# Side-chain changes in a minibinder against a Fur family regulator

The target is a ferric uptake regulator of the Fur family from Cyclobacterium.

Target sequence: MNVDRLKEKITSKGMKFTHQRLVIYRSLCNSQDHPTAEMVYNQITEENPSISMGTVYKTLESFVNAGILQKFRDDQGLMRFDPVMETHSHLYCNESSDIRDYKNPDLEELLHTFFKENQIDGFEVEEVSLVIKGKTK

Starting binder sequence: GKPLKTDITKDELAELFAAAFDAEVAREKRRNGGRPLSEERLYEIFEAMNEVYSAIFRLLFGDEKPQQ

Predicted starting complex, target first:
């Protein structure tokens, strides 16, 4: 994921774009495992010695609160973190060419679950955009 | 309690709490003979401190109108 995409993810939820947030979120997106907070810290600390463990923990929690990261406990009880895939859905009217936003949490969850369980080899899904075409009644 | 007026930003408050977490981990590590804390214990400490942080955040930033 390039820096412009990372900046957009971070700022879209009202967080200021900072070096600490960039480095931590990039570490999450580049990880093929769902890292613990300590693993994130260990991955970044050599090149970013000013970023403390406490900064990593608080930053990860802020990402979860903002909705761009989710956390879960693994089989061993350790807290793990996973970037949230963005979804955008629009209704397109074929007759008028009007476009309306469509928000449905069940559809969003279905898409998130599908791509989590059906990962695309060699490809990280960052965003899914749907255009649902039809006509108004 | 009414919100306190400060120059501290939300990000600065978060950094102060990150530093406080580091200090508490270091203190508990010293009590434990210098051995690393488990990740479970680290997260337990973080959750307790995050509760305090949330209360302070509300005091400083959370309520724009006084409460009766």
């Amino acid at each position: 994921m390039n820096v412009d995409r990372l900046k957009e993810k971070i700022t879209s939820k009202g967080m200021k774009f900072t070096h600490q947030r960039l480095v931590i979120y990039r570490s999450l997106c580049n990880s093929q495992d769902h890292p613990t907070a300590e693993m994130v810290y260990n991955q970044i600390t050599e090149e970013n010695p000013s970023i403390s463990m406490g900064t990593v923990y608080k930053t990860l929690e802020s990402f979860v609160n903002a909705g761009i990261l989710q956390k879960f406990r693994d089989d061993q009880g350790l807290m793990r973190f996973d970037p949230v895939m963005e979804t955008h859905s629009h209704l397109y009217c074929n007759e008028s060419s009007d476009i309306r936003d469509y928000k449905n949490p069940d559809l969003e969850e279905l898409l998130h679950t599908f791509f989590k369980e059906n990962q695309i080899d060699g490809f990280e899904v960052e965003e899914v955009s749907l255009v649902i075409k039809g006509k108004t009644k | 309690g009414k919100p306190l007026k400060t120059d501290i930003t939300k990000d600065e408050l978060a950094e102060l709490f990150a530093a406080a977490f580091d200090a508490e981990v270091a203190r508990e590590k010293r009590r434990n003979g210098g051995r690393p804390l488990s990740e479970e214990r680290l997260y337990e400490i973080f959750e307790a401190m995050n509760e305090v942080y949330s209360a302070i955040f509300r005091l400083l930033f959370g309520d724009e109108k006084p409460q009766q």

All structures and effects on binding described here are computed, not measured, and reflect how a structure prediction rates each interface.

## Positions 39 and 46 on binder helix 2

The first mutant, F46I, weakens the modelled interaction relative to its parent, the best design so far. Phe46, on binder helix 2, lies against target Tyr57, Lys58 and Glu61, whereas the isoleucine mutant cannot be placed reliably on the target. Isoleucine is also hydrophobic, so the loss probably reflects the reach and flat shape of the ring.

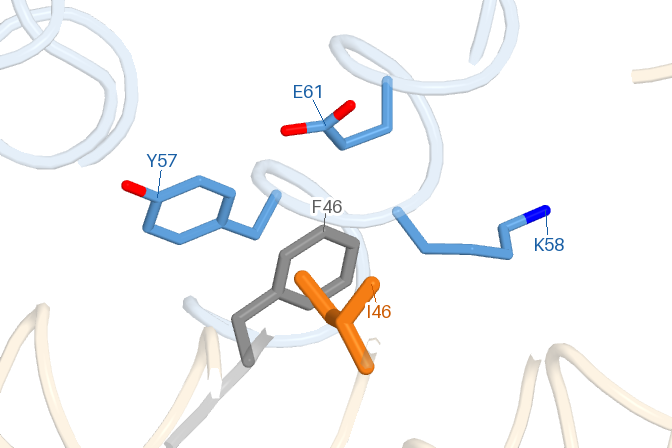
F46I beside target Tyr57, Lys58 and Glu61, with the old side chain in gray, the new one in orange and target residues in blue. Here and below, any dashes link polar atoms that lie close in one sampled model; a bond that most other predictions lack is treated as absent in the text.

E39L is also expected to hurt binding. Binder Glu39 touches target Thr36 and Glu38 and donates no charge to offset the latter, since both glutamates are negative, but it does hydrogen-bond to Thr36. Leucine removes the like-charge pairing along with any capacity for that bond. The mutant has no dependable bound model, so the value of the bond is only an inference.

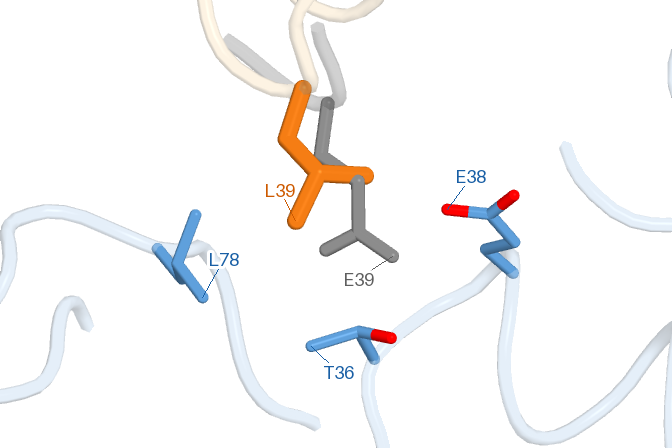
E39L laid onto the parent's pose, with target Thr36, Glu38 and Leu78.

With F46V, the modelled interaction again gets weaker. The binder's placement becomes uncertain, as it does with isoleucine. Valine is shorter still and likewise branches close to the backbone, so it is unlikely to span target Tyr57, Lys58 and Glu61 as phenylalanine does. The starting design remains the parent.

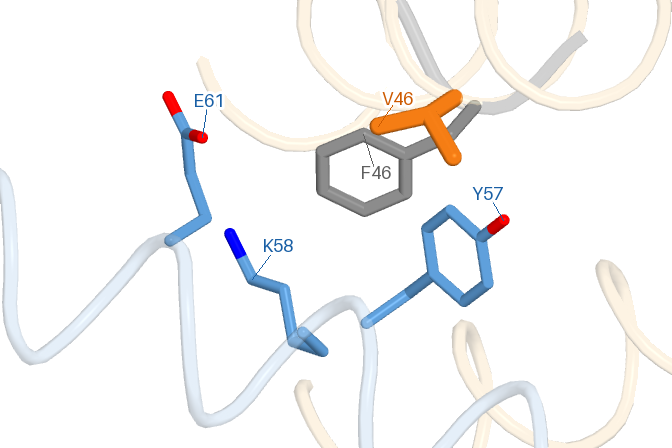
F46V superimposed on the parent's pose, with target Tyr57, Lys58 and Glu61.

## Binder helix 1 and the C-terminal tail

F17L, in helix 1, strengthens the modelled interaction, and this mutant becomes the parent. Neither residue at position 17 makes a consistent target contact in this comparison. Elsewhere, binder Leu42 gains contact with target Met53, while binder Asp11 loses its salt bridge to target Arg21. The smaller side chain may let the helices settle differently, but no direct contact explains the gain.

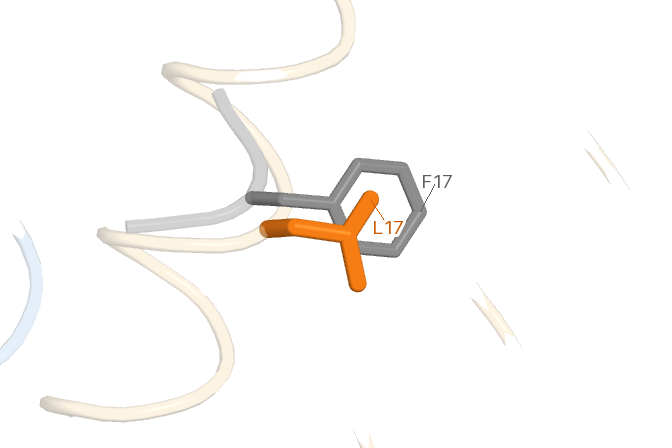
F17L, with no target residue near enough to be drawn.

Q67F is expected to help and is carried forward alongside F17L. Gln67, in the binder's tail, has no stable partner on the target, but phenylalanine rests against target Met15, Asn65 and Ala66. A large nonpolar ring suits methionine and alanine, and it plausibly gives the tail an anchor that the flexible, polar glutamine does not.

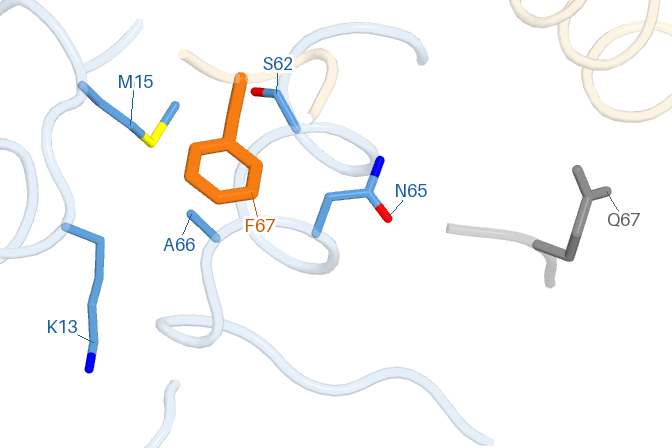
Q67F with the old binder laid onto the new pose, near target Met15, Ser62, Asn65 and Ala66.

## The contact faces of the two binder helices

The charge reversal E39K makes the modelled interaction weaker. Binder Lys39 forms a salt bridge with target Glu38, stays against Thr36 and reaches Leu78, while binder Gln68 gains a backbone hydrogen bond to target Arg21. However, the hydrogen bond to target Thr36 is gone. Together with E39L, this suggests that keeping that bond matters more than relieving the apparent repulsion between the glutamates.

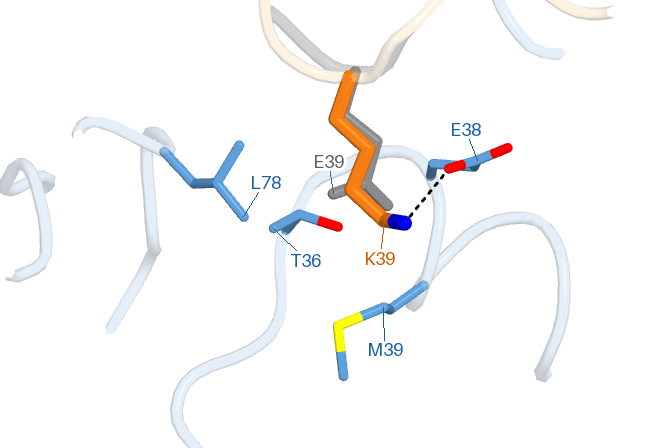
E39K with target Thr36, Glu38, Met39 and Leu78.

F46S is expected to hurt binding severely. The prediction yields no trustworthy arrangement of the complex. Serine offers neither the bulk nor the nonpolar surface of phenylalanine, so it presumably leaves the patch formed by target Tyr57, Lys58 and Glu61 largely uncovered.

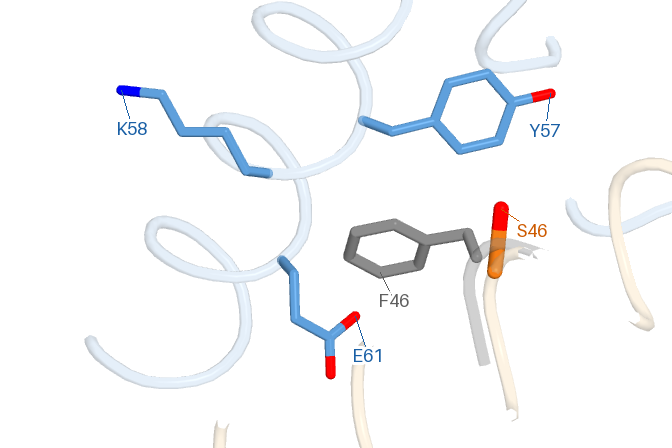
F46S with target Tyr57, Lys58 and Glu61.

A much weaker modelled interaction follows from A18D. In the parent, Ala18 of helix 1 sits against target Gly54 and Lys58, while the mutant has no reliable placement. Because glycine lacks a side chain, helices can approach it very closely. Aspartate probably crowds this junction and brings a charge into a spot with little access to water.

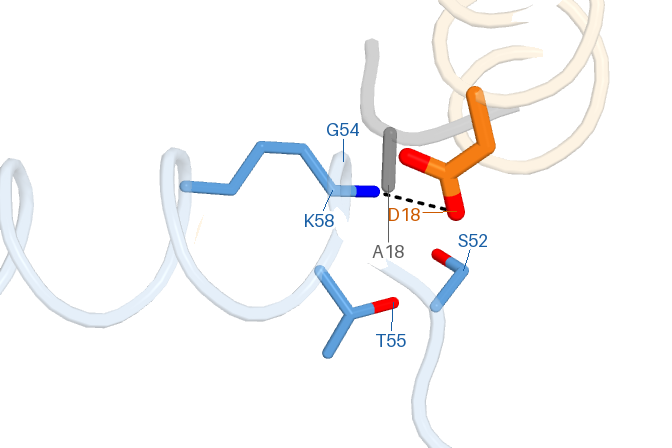
A18D with target Ser52, Gly54, Thr55 and Lys58.

F46N greatly weakens the modelled interaction. Binder Asn46 still touches target Tyr57 and forms a hydrogen bond to Glu61, but no longer contacts Lys58. Binder Leu42 also shifts from target Met53 to Tyr57. A new polar bond appears to be poor compensation for the broad surface that the ring buries.

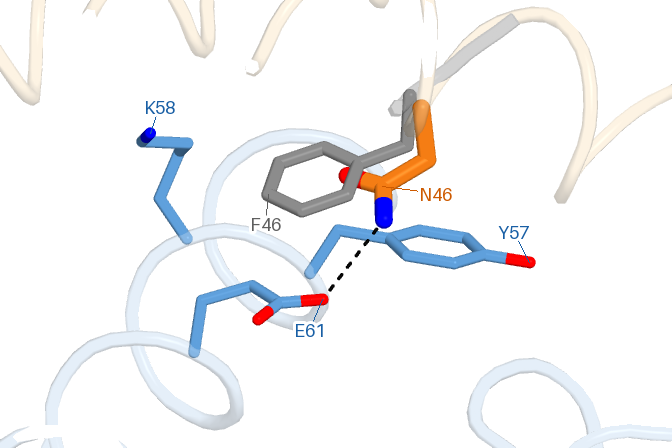
F46N with target Tyr57, Lys58 and Glu61.

## The binder tail and the target helix from Gly54 to Asn65

In the tail, F67V is expected to hurt. The ring's contacts with target Met15, Asn65 and Ala66 give way to glancing ones between valine and target Arg21 and Ser62, and binder Ala18 loses contact with target Lys58. Nonpolar character alone seems insufficient at position 67, where valine is probably too short to take the ring's place.

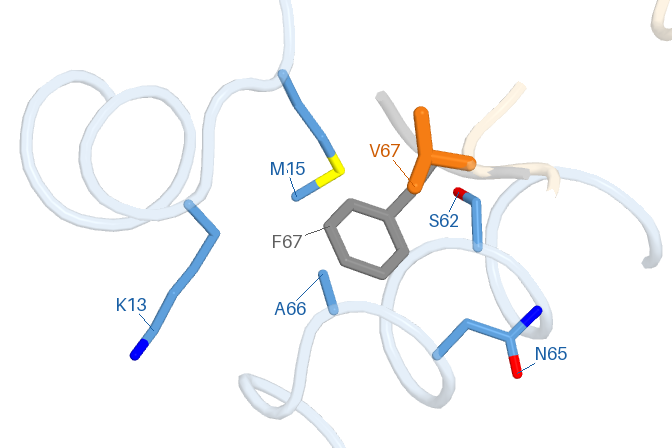
F67V with target Lys13, Met15, Ser62, Asn65 and Ala66.

The modelled interaction gets far weaker with A18L. Alanine's close fit against target Gly54 and Lys58 is replaced by a complex that cannot be modelled with confidence. Since nonpolar leucine and charged aspartate both fare badly at this binder position, lack of room is the simplest shared explanation.

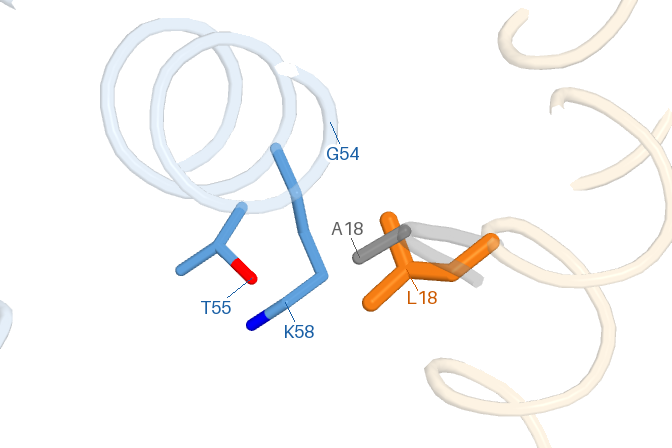
A18L with target Gly54, Thr55 and Lys58.

F46I, now made in the parent carrying F17L+Q67F, is expected to hurt greatly. Once again, no convincing bound arrangement emerges without the ring that covers target Tyr57, Lys58 and Glu61. The added tail contacts apparently cannot stand in for this part of helix 2.

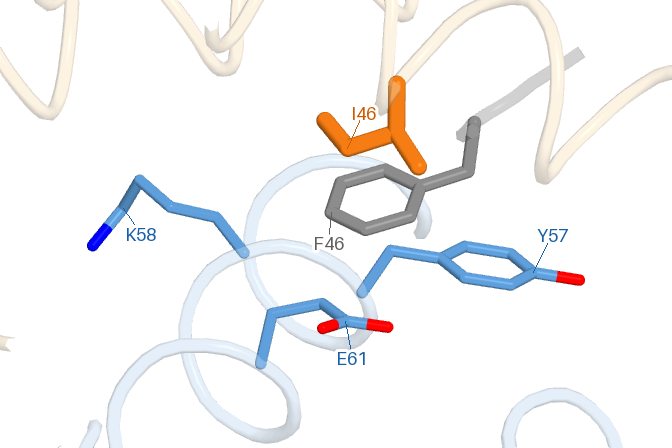
F46I with target Tyr57, Lys58 and Glu61.

P66V leaves the modelled interaction weaker. Pro66 of the binder tail only grazes target Asn65, and valine makes no lasting contact at all. So small a difference in contact explains little. Proline restricts the backbone, however, and may help hold the neighbouring Phe67 in position.

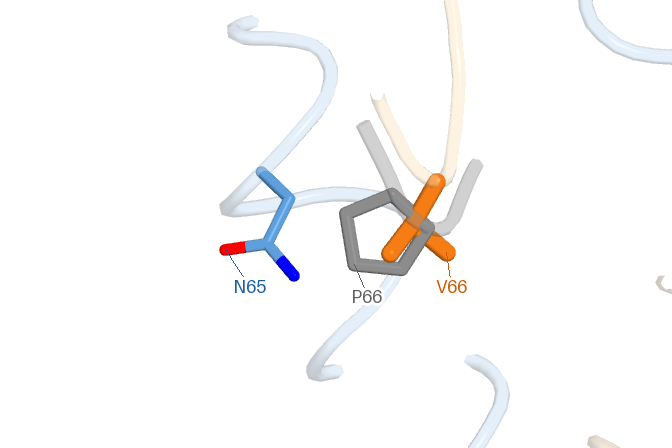
P66V with target Asn65.

## The surface around target Tyr57, Glu61 and Met79

Y43P is expected to hurt binding badly. Tyr43, on binder helix 2, lies against target Tyr57 and Met79 and hydrogen-bonds to Glu61 and Lys71, whereas proline keeps only the Tyr57 contact. Binder Leu42 gains contacts with target Glu38 and Tyr57, but binder Glu39 loses its hold on target Thr36 and Glu38, including the hydrogen bond. Proline lacks the backbone amide hydrogen that a helix uses, so local distortion is a likely cause of these wider shifts.

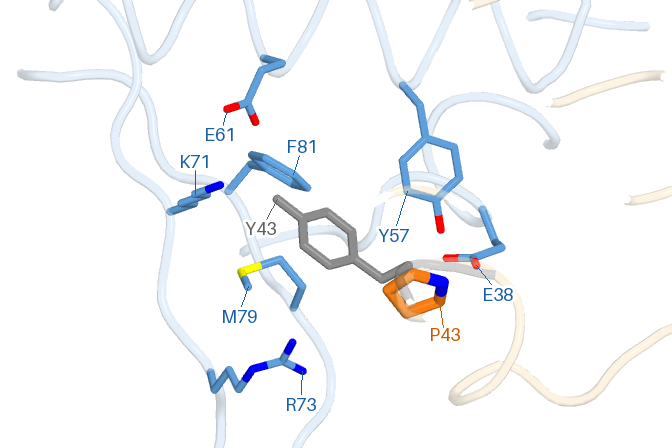
Y43P with target residues including Tyr57, Glu61, Lys71 and Met79.

With N50L, the modelled interaction gets stronger, and the change joins F17L+Q67F in the parent. Asn50, further along binder helix 2, scarcely reaches target Glu61. Leucine fits against that residue, and binder Phe67 now contacts it too. Although glutamate ends in a charge, its stem is nonpolar and can accept a hydrophobic neighbour. Leucine also favors a helix more than asparagine does, which may contribute.

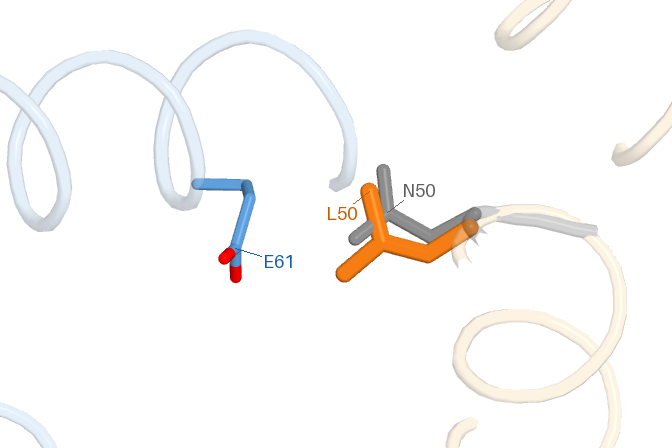
N50L with target Glu61.

L42W sharply weakens the modelled interaction. Leu42 of binder helix 2 touches target Glu38 and Met53, and tryptophan keeps both while adding Tyr57. The contacts alone therefore do not explain the result. One possibility is that the bulky indole crowds a region where binder Phe21, Tyr43 and Phe46 already meet target Tyr57.

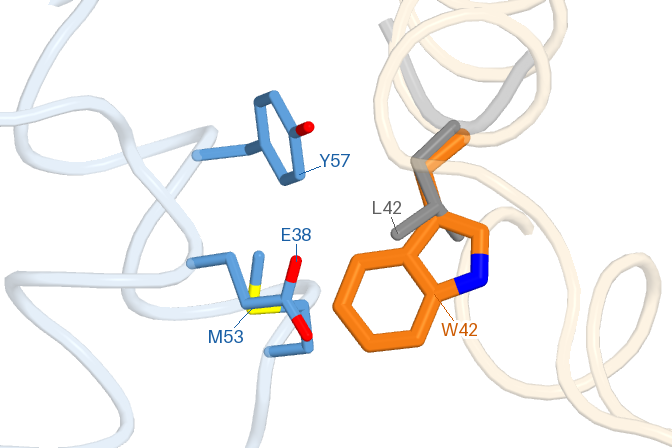
L42W with target Glu38, Met53 and Tyr57.

F21A, in helix 1, is expected to hurt a great deal. Binder Phe21 covers target Met53, Gly54 and Tyr57, and the alanine mutant has no well-defined position on the target. Cutting the ring back to a methyl group probably leaves a cavity in a largely nonpolar part of the interface.

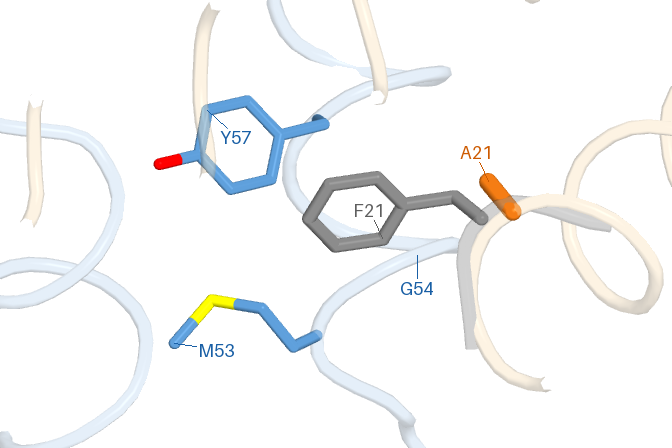
F21A with target Met53, Gly54 and Tyr57.

E40R leaves the modelled interaction essentially unchanged, and the parent is retained. Glu40 of binder helix 2 only brushes target Leu78, while arginine hydrogen-bonds to the backbone of target Gln76. Such a bond at the edge of an interface competes with water and restrains a flexible side chain, which may cancel its benefit.

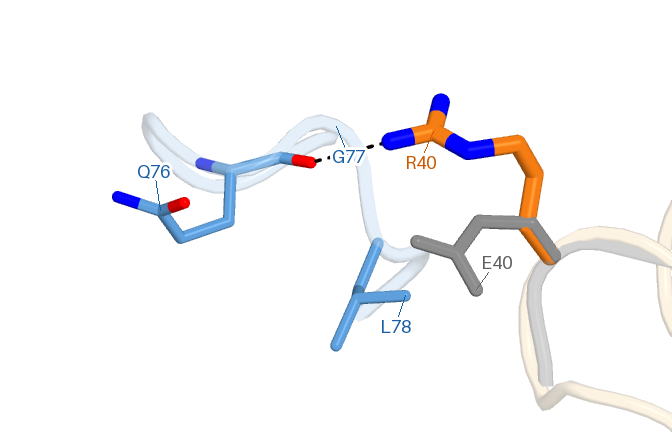
E40R with target Gln76, Gly77 and Leu78.

Y43R is expected to make little difference and is not carried forward. Arginine preserves the contacts with target Tyr57 and Met79 but lacks tyrosine's hydrogen bond to target Lys71, and binder Leu42 loses contact with target Met53. Set beside Y43P, this suggests that position 43 needs a long side chain on an intact helix more than it needs a ring or that bond.

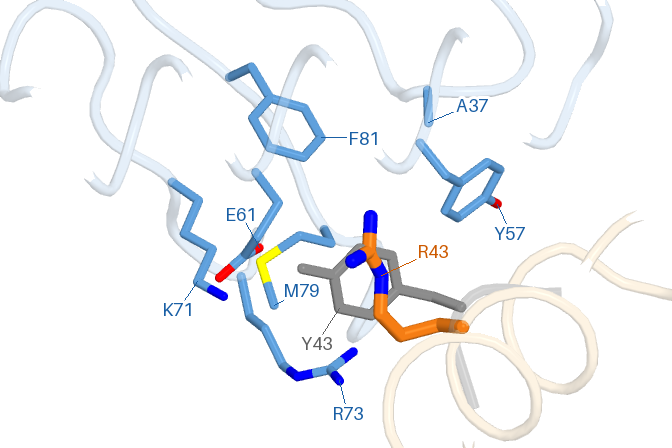
Y43R with target residues including Tyr57, Lys71, Arg73 and Met79.

## The interface as a whole

The best design of the series carries F17L+Q67F+N50L. Its interface is predicted with confidence, and its modelled interaction is much stronger than that of the starting design.

Final binder sequence: GKPLKTDITKDELAELLAAAFDAEVAREKRRNGGRPLSEERLYEIFEAMLEVYSAIFRLLFGDEKPFQ

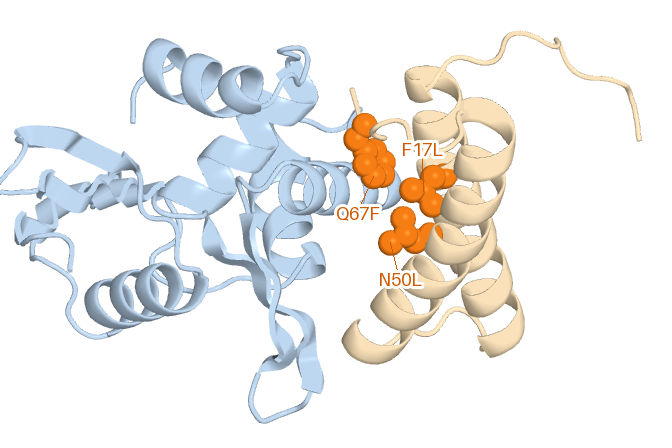
The whole final complex, with the target in pale blue, the binder in pale orange and the side chains of F17L+Q67F+N50L as orange spheres.

The predictions favor a binder that covers the target helix from Met53 to Asn65 with closely fitted nonpolar side chains. Binder Phe21 and Phe46 supply aromatic rings around target Tyr57, and every smaller replacement tried is expected to hurt. Binder position 18, opposite target Gly54, is best kept as small as alanine. Leucine is preferred to tryptophan at position 42, to asparagine at 50 and to phenylalanine at 17, where it touches target Lys58 in the final model. In the tail, the predictions favor Pro66 followed by Phe67, whose ring finally lies against target Glu61, Ser62 and Asn65.

Polar contacts surround this core. Binder Glu39 is favored despite the nearby target Glu38, probably for its hydrogen bond to target Thr36. Position 43 accepts tyrosine or arginine, and position 40 glutamate or arginine. The final model also has hydrogen bonds from binder Asp22 to target Ser52 and the Gly54 backbone, and salt bridges from binder Asp11, Glu15 and Glu47 to target Lys16, Lys58 and Arg73, respectively, although no mutant tests these positions.

The predictions argue against shrinking the rings at binder positions 21, 46 and 67, adding bulk at 18 or 42, and placing proline at 43. They also give no reason to trade a well-fitted side chain for an extra hydrogen bond or salt bridge.